Q: The target is DNA-directed RNA polymerase subunit Rpo3 from Candidatus Pacearchaeota: MEIIEKTPENFIFRMEANYSLANAIRRSVDEVPVLAVDEVEIYKNDSALYDEFLAHRIGLVPLKTEKKMNNKTAVDLKLTKKGPCWVYSGDFKGSPKLVYDTIPLTLLEEGQEIELVATAKLGKGINHAKHSPGFIYYKDLFEVKSSKPEVEKIIKESKGLIKPEKRGSSWICDLRETEVDEITKLDKEAIKNSGEIIVFVESWGQIDAKDILIGAILALGENLTEFENAVK

The starting binder is a nanobody: QVQLVESGGGLVQAGDSLRLSCAASGRTSSIFGMGWFRQAPGKERERVASILLEGGPTDYADSVKGRFTISRDNAKRTLYLQMNTLKPEDTAVYYCAAITNSLRMYWGQGTQVTVSS

Structure prediction before any mutation:
């Protein structure tokens, strides 16, 4: 496993192709527990959005999930505002950290008020999308071998995540579909699978991308000590 | 899924203007708001400007009010940021962002804007 990018939002790495394992991990992402609003108690809502729609929108606001949280965690967020103003996710007060404080919730005109309490709990994306932490996908790395100089030009000008790698008489490349098509038109037999894939783990922000991968692997019930050591 | 691609960044002099573009593709019908964010070296990412899709309310950071204008061409699914009277402190990577009605944020890869004195 070779790490290409490691940020809170994106964990990108290359590995030997194992499509069964990669697909199993990808499907396990929604088994990772994530904090999200469970209930909204509305005391006052003069805004243009009726209570059920406002509560639904609040339920979708992404919240930071902390490692110490468990299935007994229940945390409150309070929202009190008077118009005229837009109401944003950042207007909530409470212990949970927000992923974004700039999400618009509703508009209050002059004289209008909102007062509510949202209660957040852990849950799983398999039960409701508000608990989904992110997603995983992958693509093939290609091996390209051609005697045609036009092919080598396309390779050297490619805009993949890795610099094209010369391997004997071949190139190992991250190619876009358009580049694959262009090369195939020039030399039908130039491209084959390299035996490697690039894996992308993208976070919605509630959990760091690497922790999504670890959580998905644990949910799959496999001991992937190699993966855990590489993400440290 | 929504994909965002920024363009129009570059190196300019203080006082110059620059126009950023962001092309949105994929499931764009679910987008209800878009915005521009920026991140200078060593600083946190900050909101610059935002707009709701229906030509509705815009909002701007205090540091750019009166100088920057956000707009959207719904037919082209393109977001714009017109940046006038640029200052060295505007130097940053500028990111396009979109928010869907499921409150998921999508981000572009960013475009560098450098303002020299």
């Amino acid at each position: 496993m070779e790490i290409i990018e490691k940020t809170p939002e994106n964990f990108i790495f290359r590995m030997e192709a194992n499509y069964s394992l990669a697909n199993a991990i990808r499907r396990s992402v929604d088994e990772v527990p994530v904090l999200a609003v469970d209930e909204v108690e509305i005391y006052k809502n003069d805004s243009a959005l009726y209570d059920e729609f406002l509560a639904h929108r609040i339920g979708l606001v992404p919240l930071k999930t902390e490692k110490k949280m468990n299935n007994k965690t229940a945390v409150d967020l309070k929202l009190t505002k008077k118009g005229p103003c837009w109401v944003y996710s950042g207007d909530f007060k409470g212990s949970p950290k927000l992923v974004y404080d700039t999400i618009p919730l509703t508009l209050l005109e002059e004289g209008q008020e909102i007062e509510l309490v949202a209660t957040a709990k852990l849950g799983k994306g398999i039960n409701h999308a508000k608990h989904s932490p992110g997603f995983i996908y992958y693509k093939d790395l290609f091996e390209v071998k051609s005697s045609k100089p036009e092919v080598e030009k396309i390779i050297k000008e490619s805009k993949g995540l890795i610099k094209p790698e010369k391997r004997g008489s071949s190139w190992i490349c991250d190619l876009r579909e358009t580049e694959v098509d262009e090369i195939t038109k020039l030399d039908k037999e130039a491209i084959k699978n390299s035996g490697e894939i690039i894996v992308f783990v993208e976070s919605w922000g509630q959990i760091d991308a690497k922790d999504i991968l670890i959580g998905a692997i644990l949910a799959l019930g496999e001991n992937l000590t190699e993966f855990e050591n590489a993400v440290k | 899924q929504v994909q965002l691609v920024e363009s129009g960044g570059g190196l300019v002099q203080a006082g110059d203007s620059l126009r950023l573009s962001c092309a949105a593709s994929g499931r764009t019908s679910s987008i209800f708001g878009m915005g521009w964010f920026r991140q200078a070296p060593g600083k946190e990412r900050e909101r610059v400007a935002s707009i709701l899709l229906e030509g509705g309310p815009t909002d701007y950071a205090d540091s750019v009010k009166g100088r920057f204008t956000i707009s959207r061409d719904n037919a082209k699914r393109t977001l714009y940021l017109q940046m006038n009277t640029l200052k060295p402190e505007d130097t940053a990577v500028y990111y396009c962002a979109a928010i869907t009605n499921s409150l998921r944020m999508y981000w572009g890869q960013g475009t560098q804007v450098t303002v020299s004195s």

Where do they meet?

A: The site includes the target's helical Arg57 and Leu60, strand residues Trp86 and Tyr88, and loop residues Val61, Tyr100, Thr102, Ile103, Pro104 and Trp204. The nanobody, numbered sequentially along its chain, meets it with all three CDR loops and some framework. Every structure and outcome here is computed, and none has been checked by experiment.

Q: With the starting nanobody as the working design, what does Asp59→Ser in CDR2 do?

A: Predicted binding is weaker. The binder's Asp59 hydrogen-bonds to target Tyr88, and with serine there is no reliable placement on the target. The shorter side chain may not reach that partner.

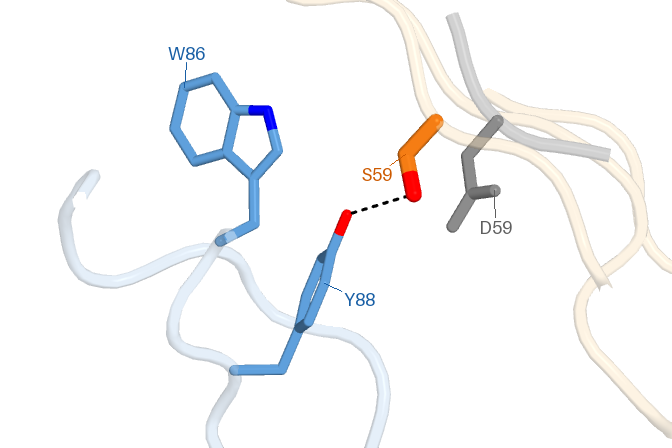
Asp59→Ser is shown with the old side chain gray, the new one orange, and target Trp86 and Tyr88 blue. Throughout, dashed lines are the polar contacts of just the one model drawn; only those that persist from model to model count as bonds in the text.

Q: What about Met105→Tyr in CDR3?

A: The calculation favors it, and it becomes the working design. Methionine rests against target Tyr100. Tyrosine keeps that contact and adds a hydrogen bond to target Thr102, so a ring with a polar tip seems to suit this loop.

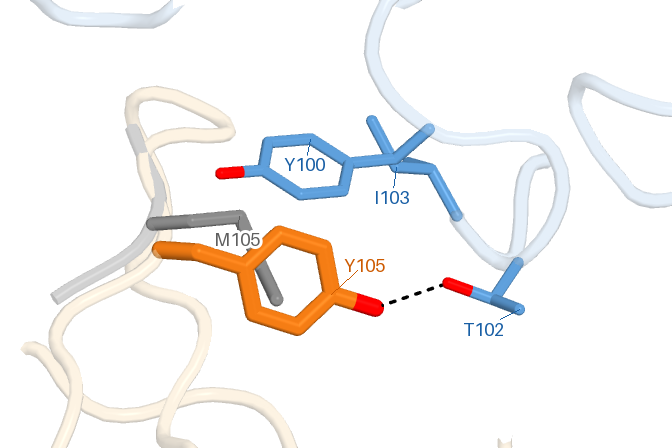
Met105→Tyr appears beside target Tyr100, Thr102 and Ile103.

Q: And Leu103→Phe together with Tyr105→Ala?

A: That design is strongly disfavored. The binder's Leu103 nestles among target Arg57, Leu60, Val61 and Ile103, where phenylalanine may be too bulky, while alanine removes the ring that meets target Tyr100 and Thr102. No convincing complex emerges, and the blame cannot be divided between the mutations.

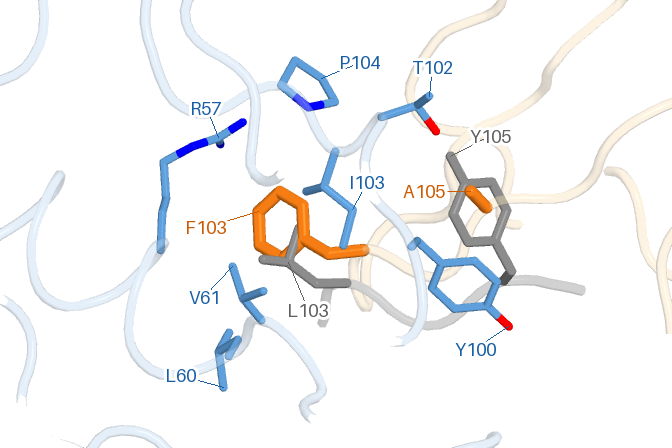
Leu103→Phe and Tyr105→Ala are drawn with target Arg57, Leu60, Val61, Tyr100, Thr102 and Ile103.

Q: How does Tyr105→Lys fare?

A: Predicted binding is much weaker, and the nanobody's position becomes uncertain. Lysine can donate hydrogen bonds, but its flexible, charged chain is probably a poor substitute for a flat ring against target Tyr100.

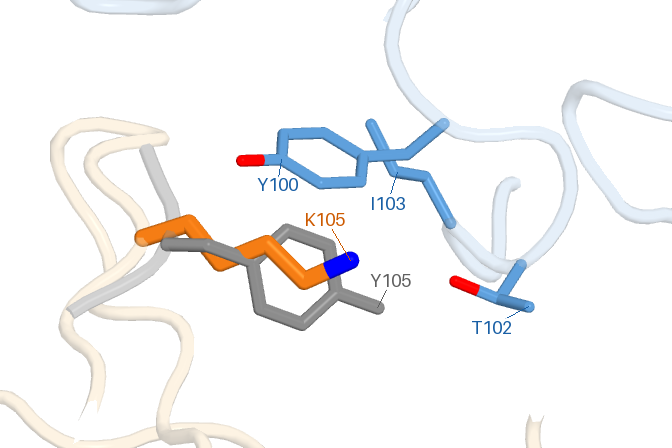
Tyr105→Lys is laid onto the earlier design's pose, near target Tyr100, Thr102 and Ile103.

Q: What happens with Leu103→Lys?

A: The calculation strongly disfavors it and gives no dependable arrangement. Leucine's neighbors on the target are the hydrophobic Leu60, Val61 and Ile103 and the positive Arg57. Lysine would plausibly bury a charge close to another of the same sign.

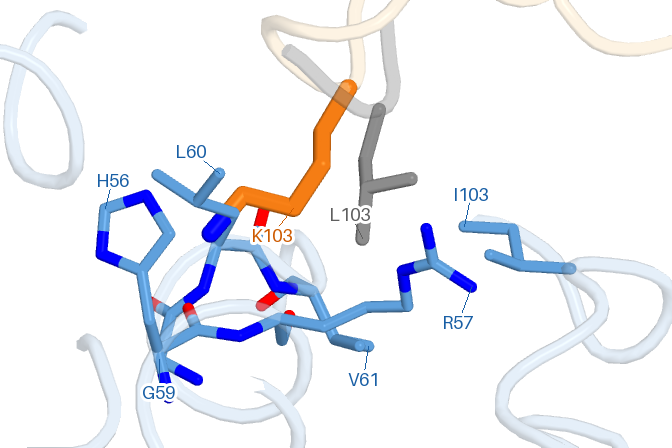
Leu103→Lys is overlaid on the earlier design's pose, among target Arg57, Leu60, Val61 and Ile103.

Q: What does Phe32→Tyr in CDR1 do?

A: Predicted binding is stronger, so Tyr32 joins Tyr105 in the working design. Phenylalanine already lies against target Arg57 and Pro104. Tyrosine preserves that fit and adds hydrogen bonds to Arg57 and the backbone of Pro104, which probably explains the gain.

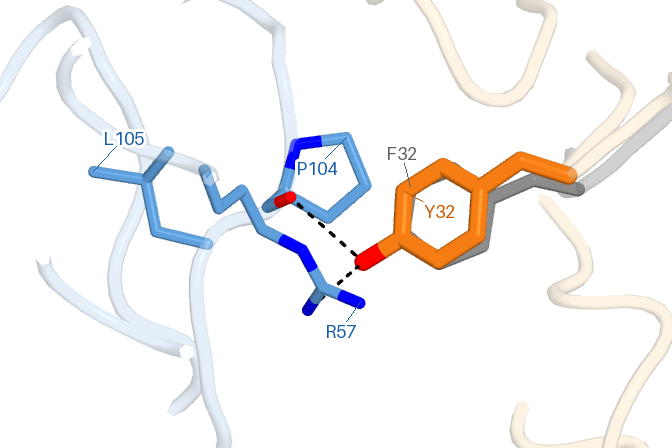
Phe32→Tyr is shown with target Arg57, Pro104 and Leu105.

Q: And Tyr32→Ser?

A: It is disfavored. Serine has a hydroxyl too, but apparently lacks the reach, and makes no lasting contact with the target. Elsewhere, binder Phe37 loses touch with target Thr102, as do binder Leu52 and Asp59 with target Trp86. A new hydrogen bond from binder Arg104 to the backbone of target Lys130 does not compensate.

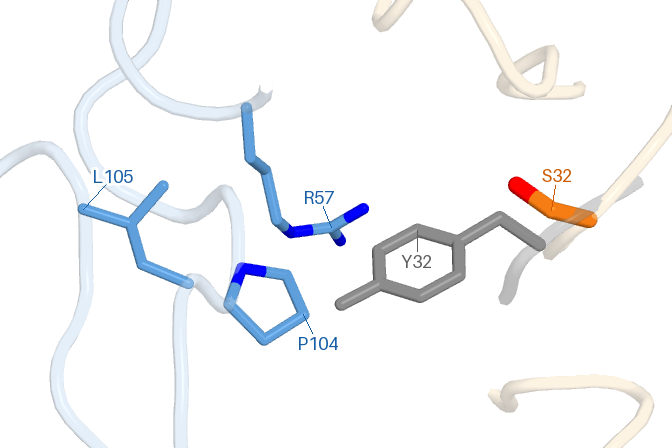
Tyr32→Ser appears alongside target Arg57, Pro104 and Leu105.

Q: How about Asp59→Tyr?

A: Predicted binding falls sharply. In the working design, aspartate leans on target Trp86 as well as hydrogen-bonding to target Tyr88. With tyrosine the complex cannot be modelled reliably, perhaps because the large ring crowds those aromatic residues.

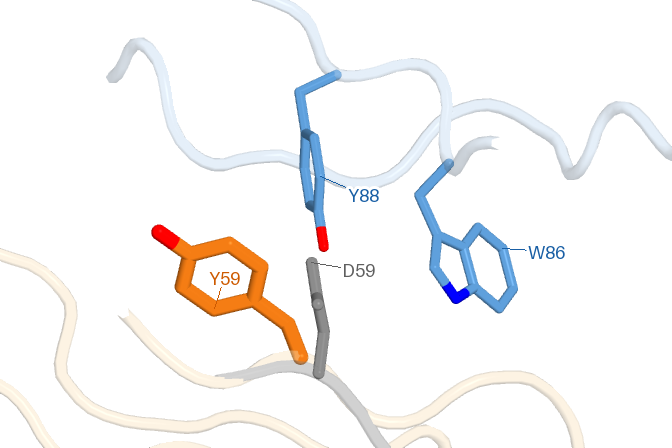
Asp59→Tyr is laid onto the earlier design's pose, beside target Trp86 and Tyr88.

Q: What comes of Tyr32→Lys?

A: This design is heavily disfavored, with no trustworthy binding position. It gives up the ring and hydroxyl that engage target Arg57 and Pro104, and its positive charge may be repelled by that arginine.

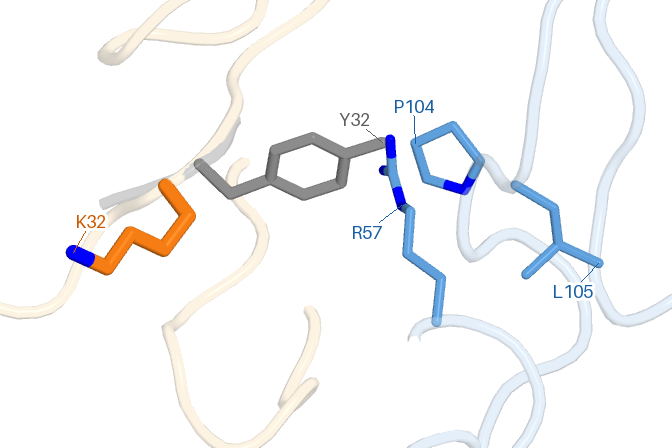
Tyr32→Lys is drawn near target Arg57, Pro104 and Leu105.

Q: What about Pro57→Ala in CDR2 with Arg104→His in CDR3?

A: The calculation favors the pair, and both enter the working design. Alanine touches target Trp86 as proline does, and histidine takes over arginine's contact with target Trp204. Binder Ser50 now meets Trp86, while binder Trp107 leaves target Tyr100. These small shifts do not clearly explain the gain, and neither mutation can be credited alone.

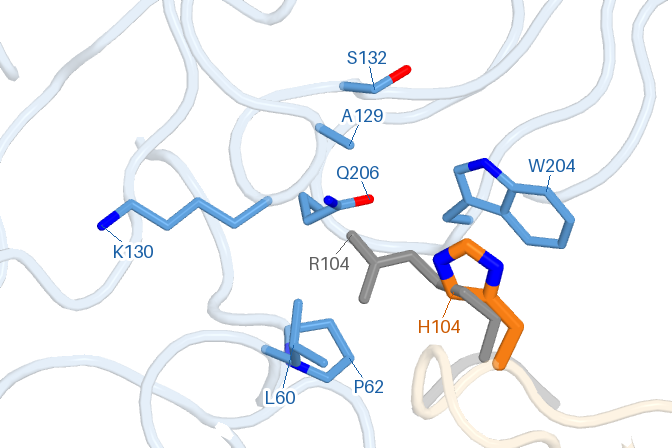
Arg104→His is shown with target residues including Leu60, Pro62, Ser132 and Trp204.

Q: And Tyr32→Leu with Ser50→Thr?

A: Together they weaken predicted binding. Leucine still touches target Arg57, but loses tyrosine's hydrogen bonds and its contact with target Pro104. In CDR2, serine sits against target Trp86, whereas threonine only grazes target Tyr88. Either change could contribute.

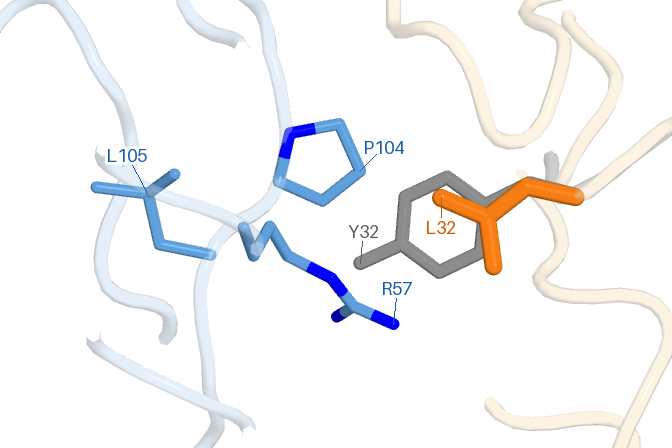
Tyr32→Leu appears with target Arg57, Pro104 and Leu105.

Q: What do Ile51→Thr and Thr58→Lys do in CDR2?

A: Predicted binding is essentially unchanged, and the working design stays as it is. Both positions only brush target Trp86 before and after, which may be why such different side chains are tolerated.

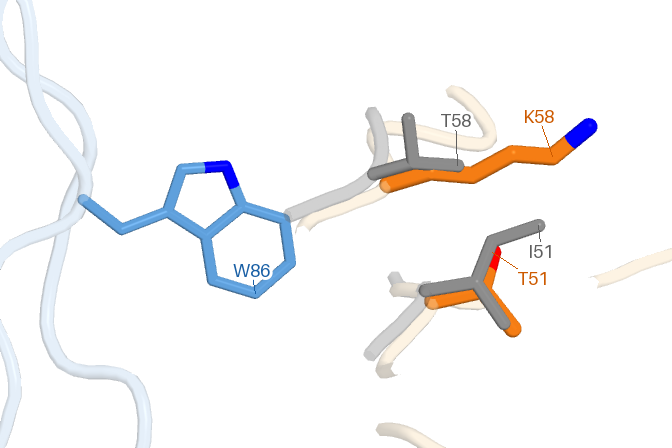
Ile51→Thr and Thr58→Lys are drawn with target Trp86.

Q: How does Tyr32→Trp with Tyr105→Phe fare?

A: It is strongly disfavored. The nanobody shifts on the target, and tryptophan meets target Leu49 instead of Arg57 and Pro104. Binder Phe105 has no consistent partner, and binder Tyr106 comes away from target Trp204. Both mutations remove hydrogen-bonding hydroxyls that may help set the orientation.

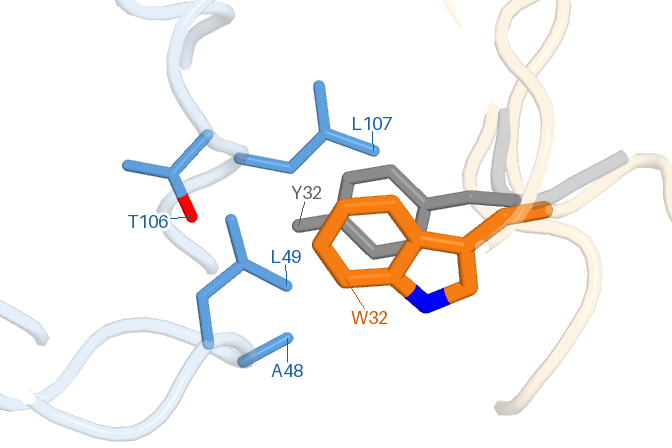
Tyr32→Trp is shown with the old binder laid onto the new pose, near target Ala48, Leu49, Thr106 and Leu107.

Q: And Tyr105→Phe alone?

A: Predicted binding is far weaker, with no well-defined complex. In the working design, Tyr105 lies against target Tyr100 and hydrogen-bonds to both the side chain and backbone of target Thr102. Phenylalanine lacks only the hydroxyl, which suggests that this group matters greatly and a ring alone is not enough.

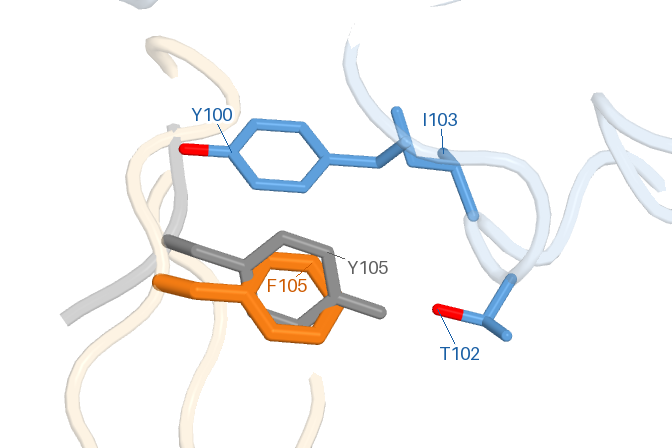
Tyr105→Phe appears beside target Tyr100, Thr102 and Ile103.

Q: What does Leu52→Tyr in CDR2 do?

A: The calculation disfavors it by a wide margin. Leucine fits against target Trp86, Pro104 and Leu107. Tyrosine gains a hydrogen bond to target Tyr88 but loses Leu107, and binder Ser50 parts from Trp86. The new bond seems not to repay a disturbed hydrophobic fit.

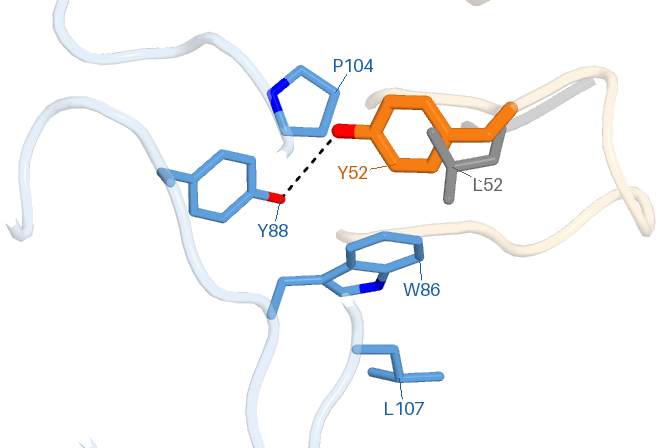
Leu52→Tyr is drawn among target Trp86, Tyr88, Pro104 and Leu107.

Q: How about Asp59→Asn?

A: Much weaker binding is predicted. Asparagine keeps the hydrogen bond to target Tyr88, but neither it nor binder Ser50 now rests on target Trp86. Binder Tyr105 also loses its bond to the backbone of target Thr102, although binder Trp107 regains target Tyr100. Aspartate's charge may matter, but the contacts only partly explain so large a drop.

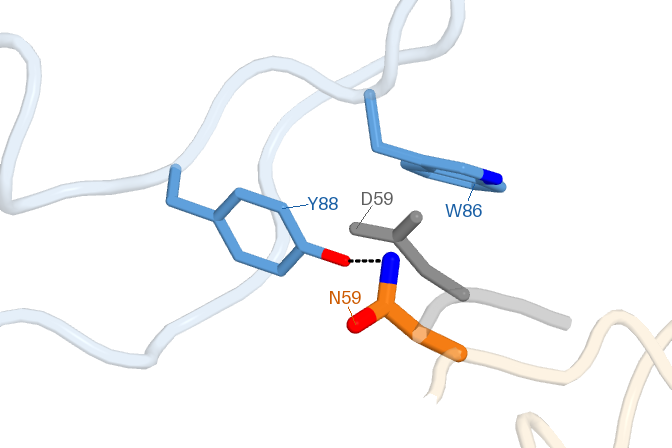
Asp59→Asn is shown next to target Trp86 and Tyr88.

Q: And Tyr32→Phe with Tyr105→Met?

A: Restoring these starting residues is disfavored. Phenylalanine still meets target Arg57 and Pro104, and methionine still meets target Tyr100, but the hydrogen bonds at both positions disappear. That supports the idea that the tyrosines help by adding polar contacts to an existing fit.

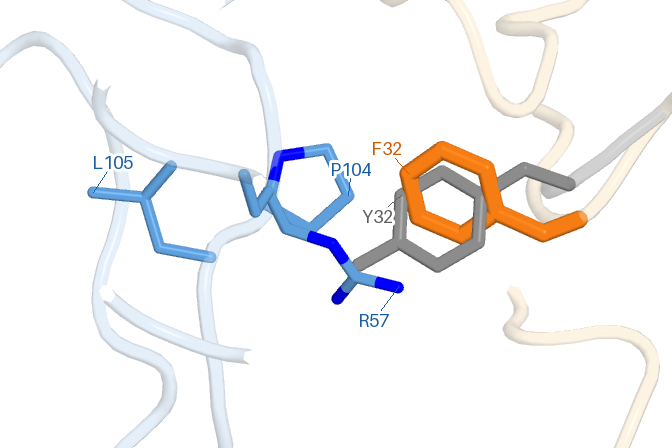
Tyr32→Phe appears with target Arg57, Pro104 and Leu105.

Q: Which design comes out best overall?

A: The one carrying Phe32→Tyr, Pro57→Ala, Arg104→His and Met105→Tyr. Its predicted binding is far stronger than the starting nanobody's, and its interface is modelled with confidence. Its sequence is: QVQLVESGGGLVQAGDSLRLSCAASGRTSSIYGMGWFRQAPGKERERVASILLEGGATDYADSVKGRFTISRDNAKRTLYLQMNTLKPEDTAVYYCAAITNSLHYYWGQGTQVTVSS

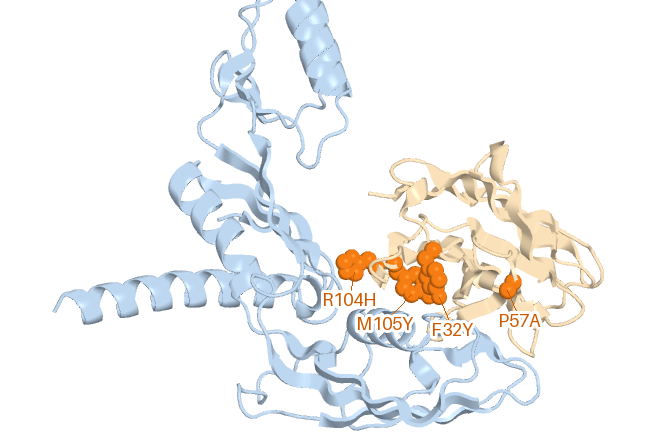
The final complex is shown with the target pale blue, the binder pale orange, and side chains that differ from the start as orange spheres.

Q: What does this target want from a binder?

A: The predictions favor tyrosine at binder positions 32 and 105, each pairing close contact with hydrogen bonds. The first engages target Arg57 and Pro104, and the second target Tyr100 and Thr102. They also favor keeping binder Leu103 in the patch around target Leu60, Val61 and Ile103, binder Leu52 against target Trp86, Pro104 and Leu107, and binder Asp59 beside target Trp86 and Tyr88. Binder Ala57 and His104, facing target Trp86 and Trp204 respectively, are favored as a pair, while positions 51 and 58 appear tolerant.

The calculation argues against lysine at binder positions 32, 103 or 105, against tyrosine's bulk at 52 or 59, and against serine at 32 or 59. Even the conservative Tyr105→Phe and Asp59→Asn are strongly disfavored, so at those positions the exact polar group appears to matter as well as the shape.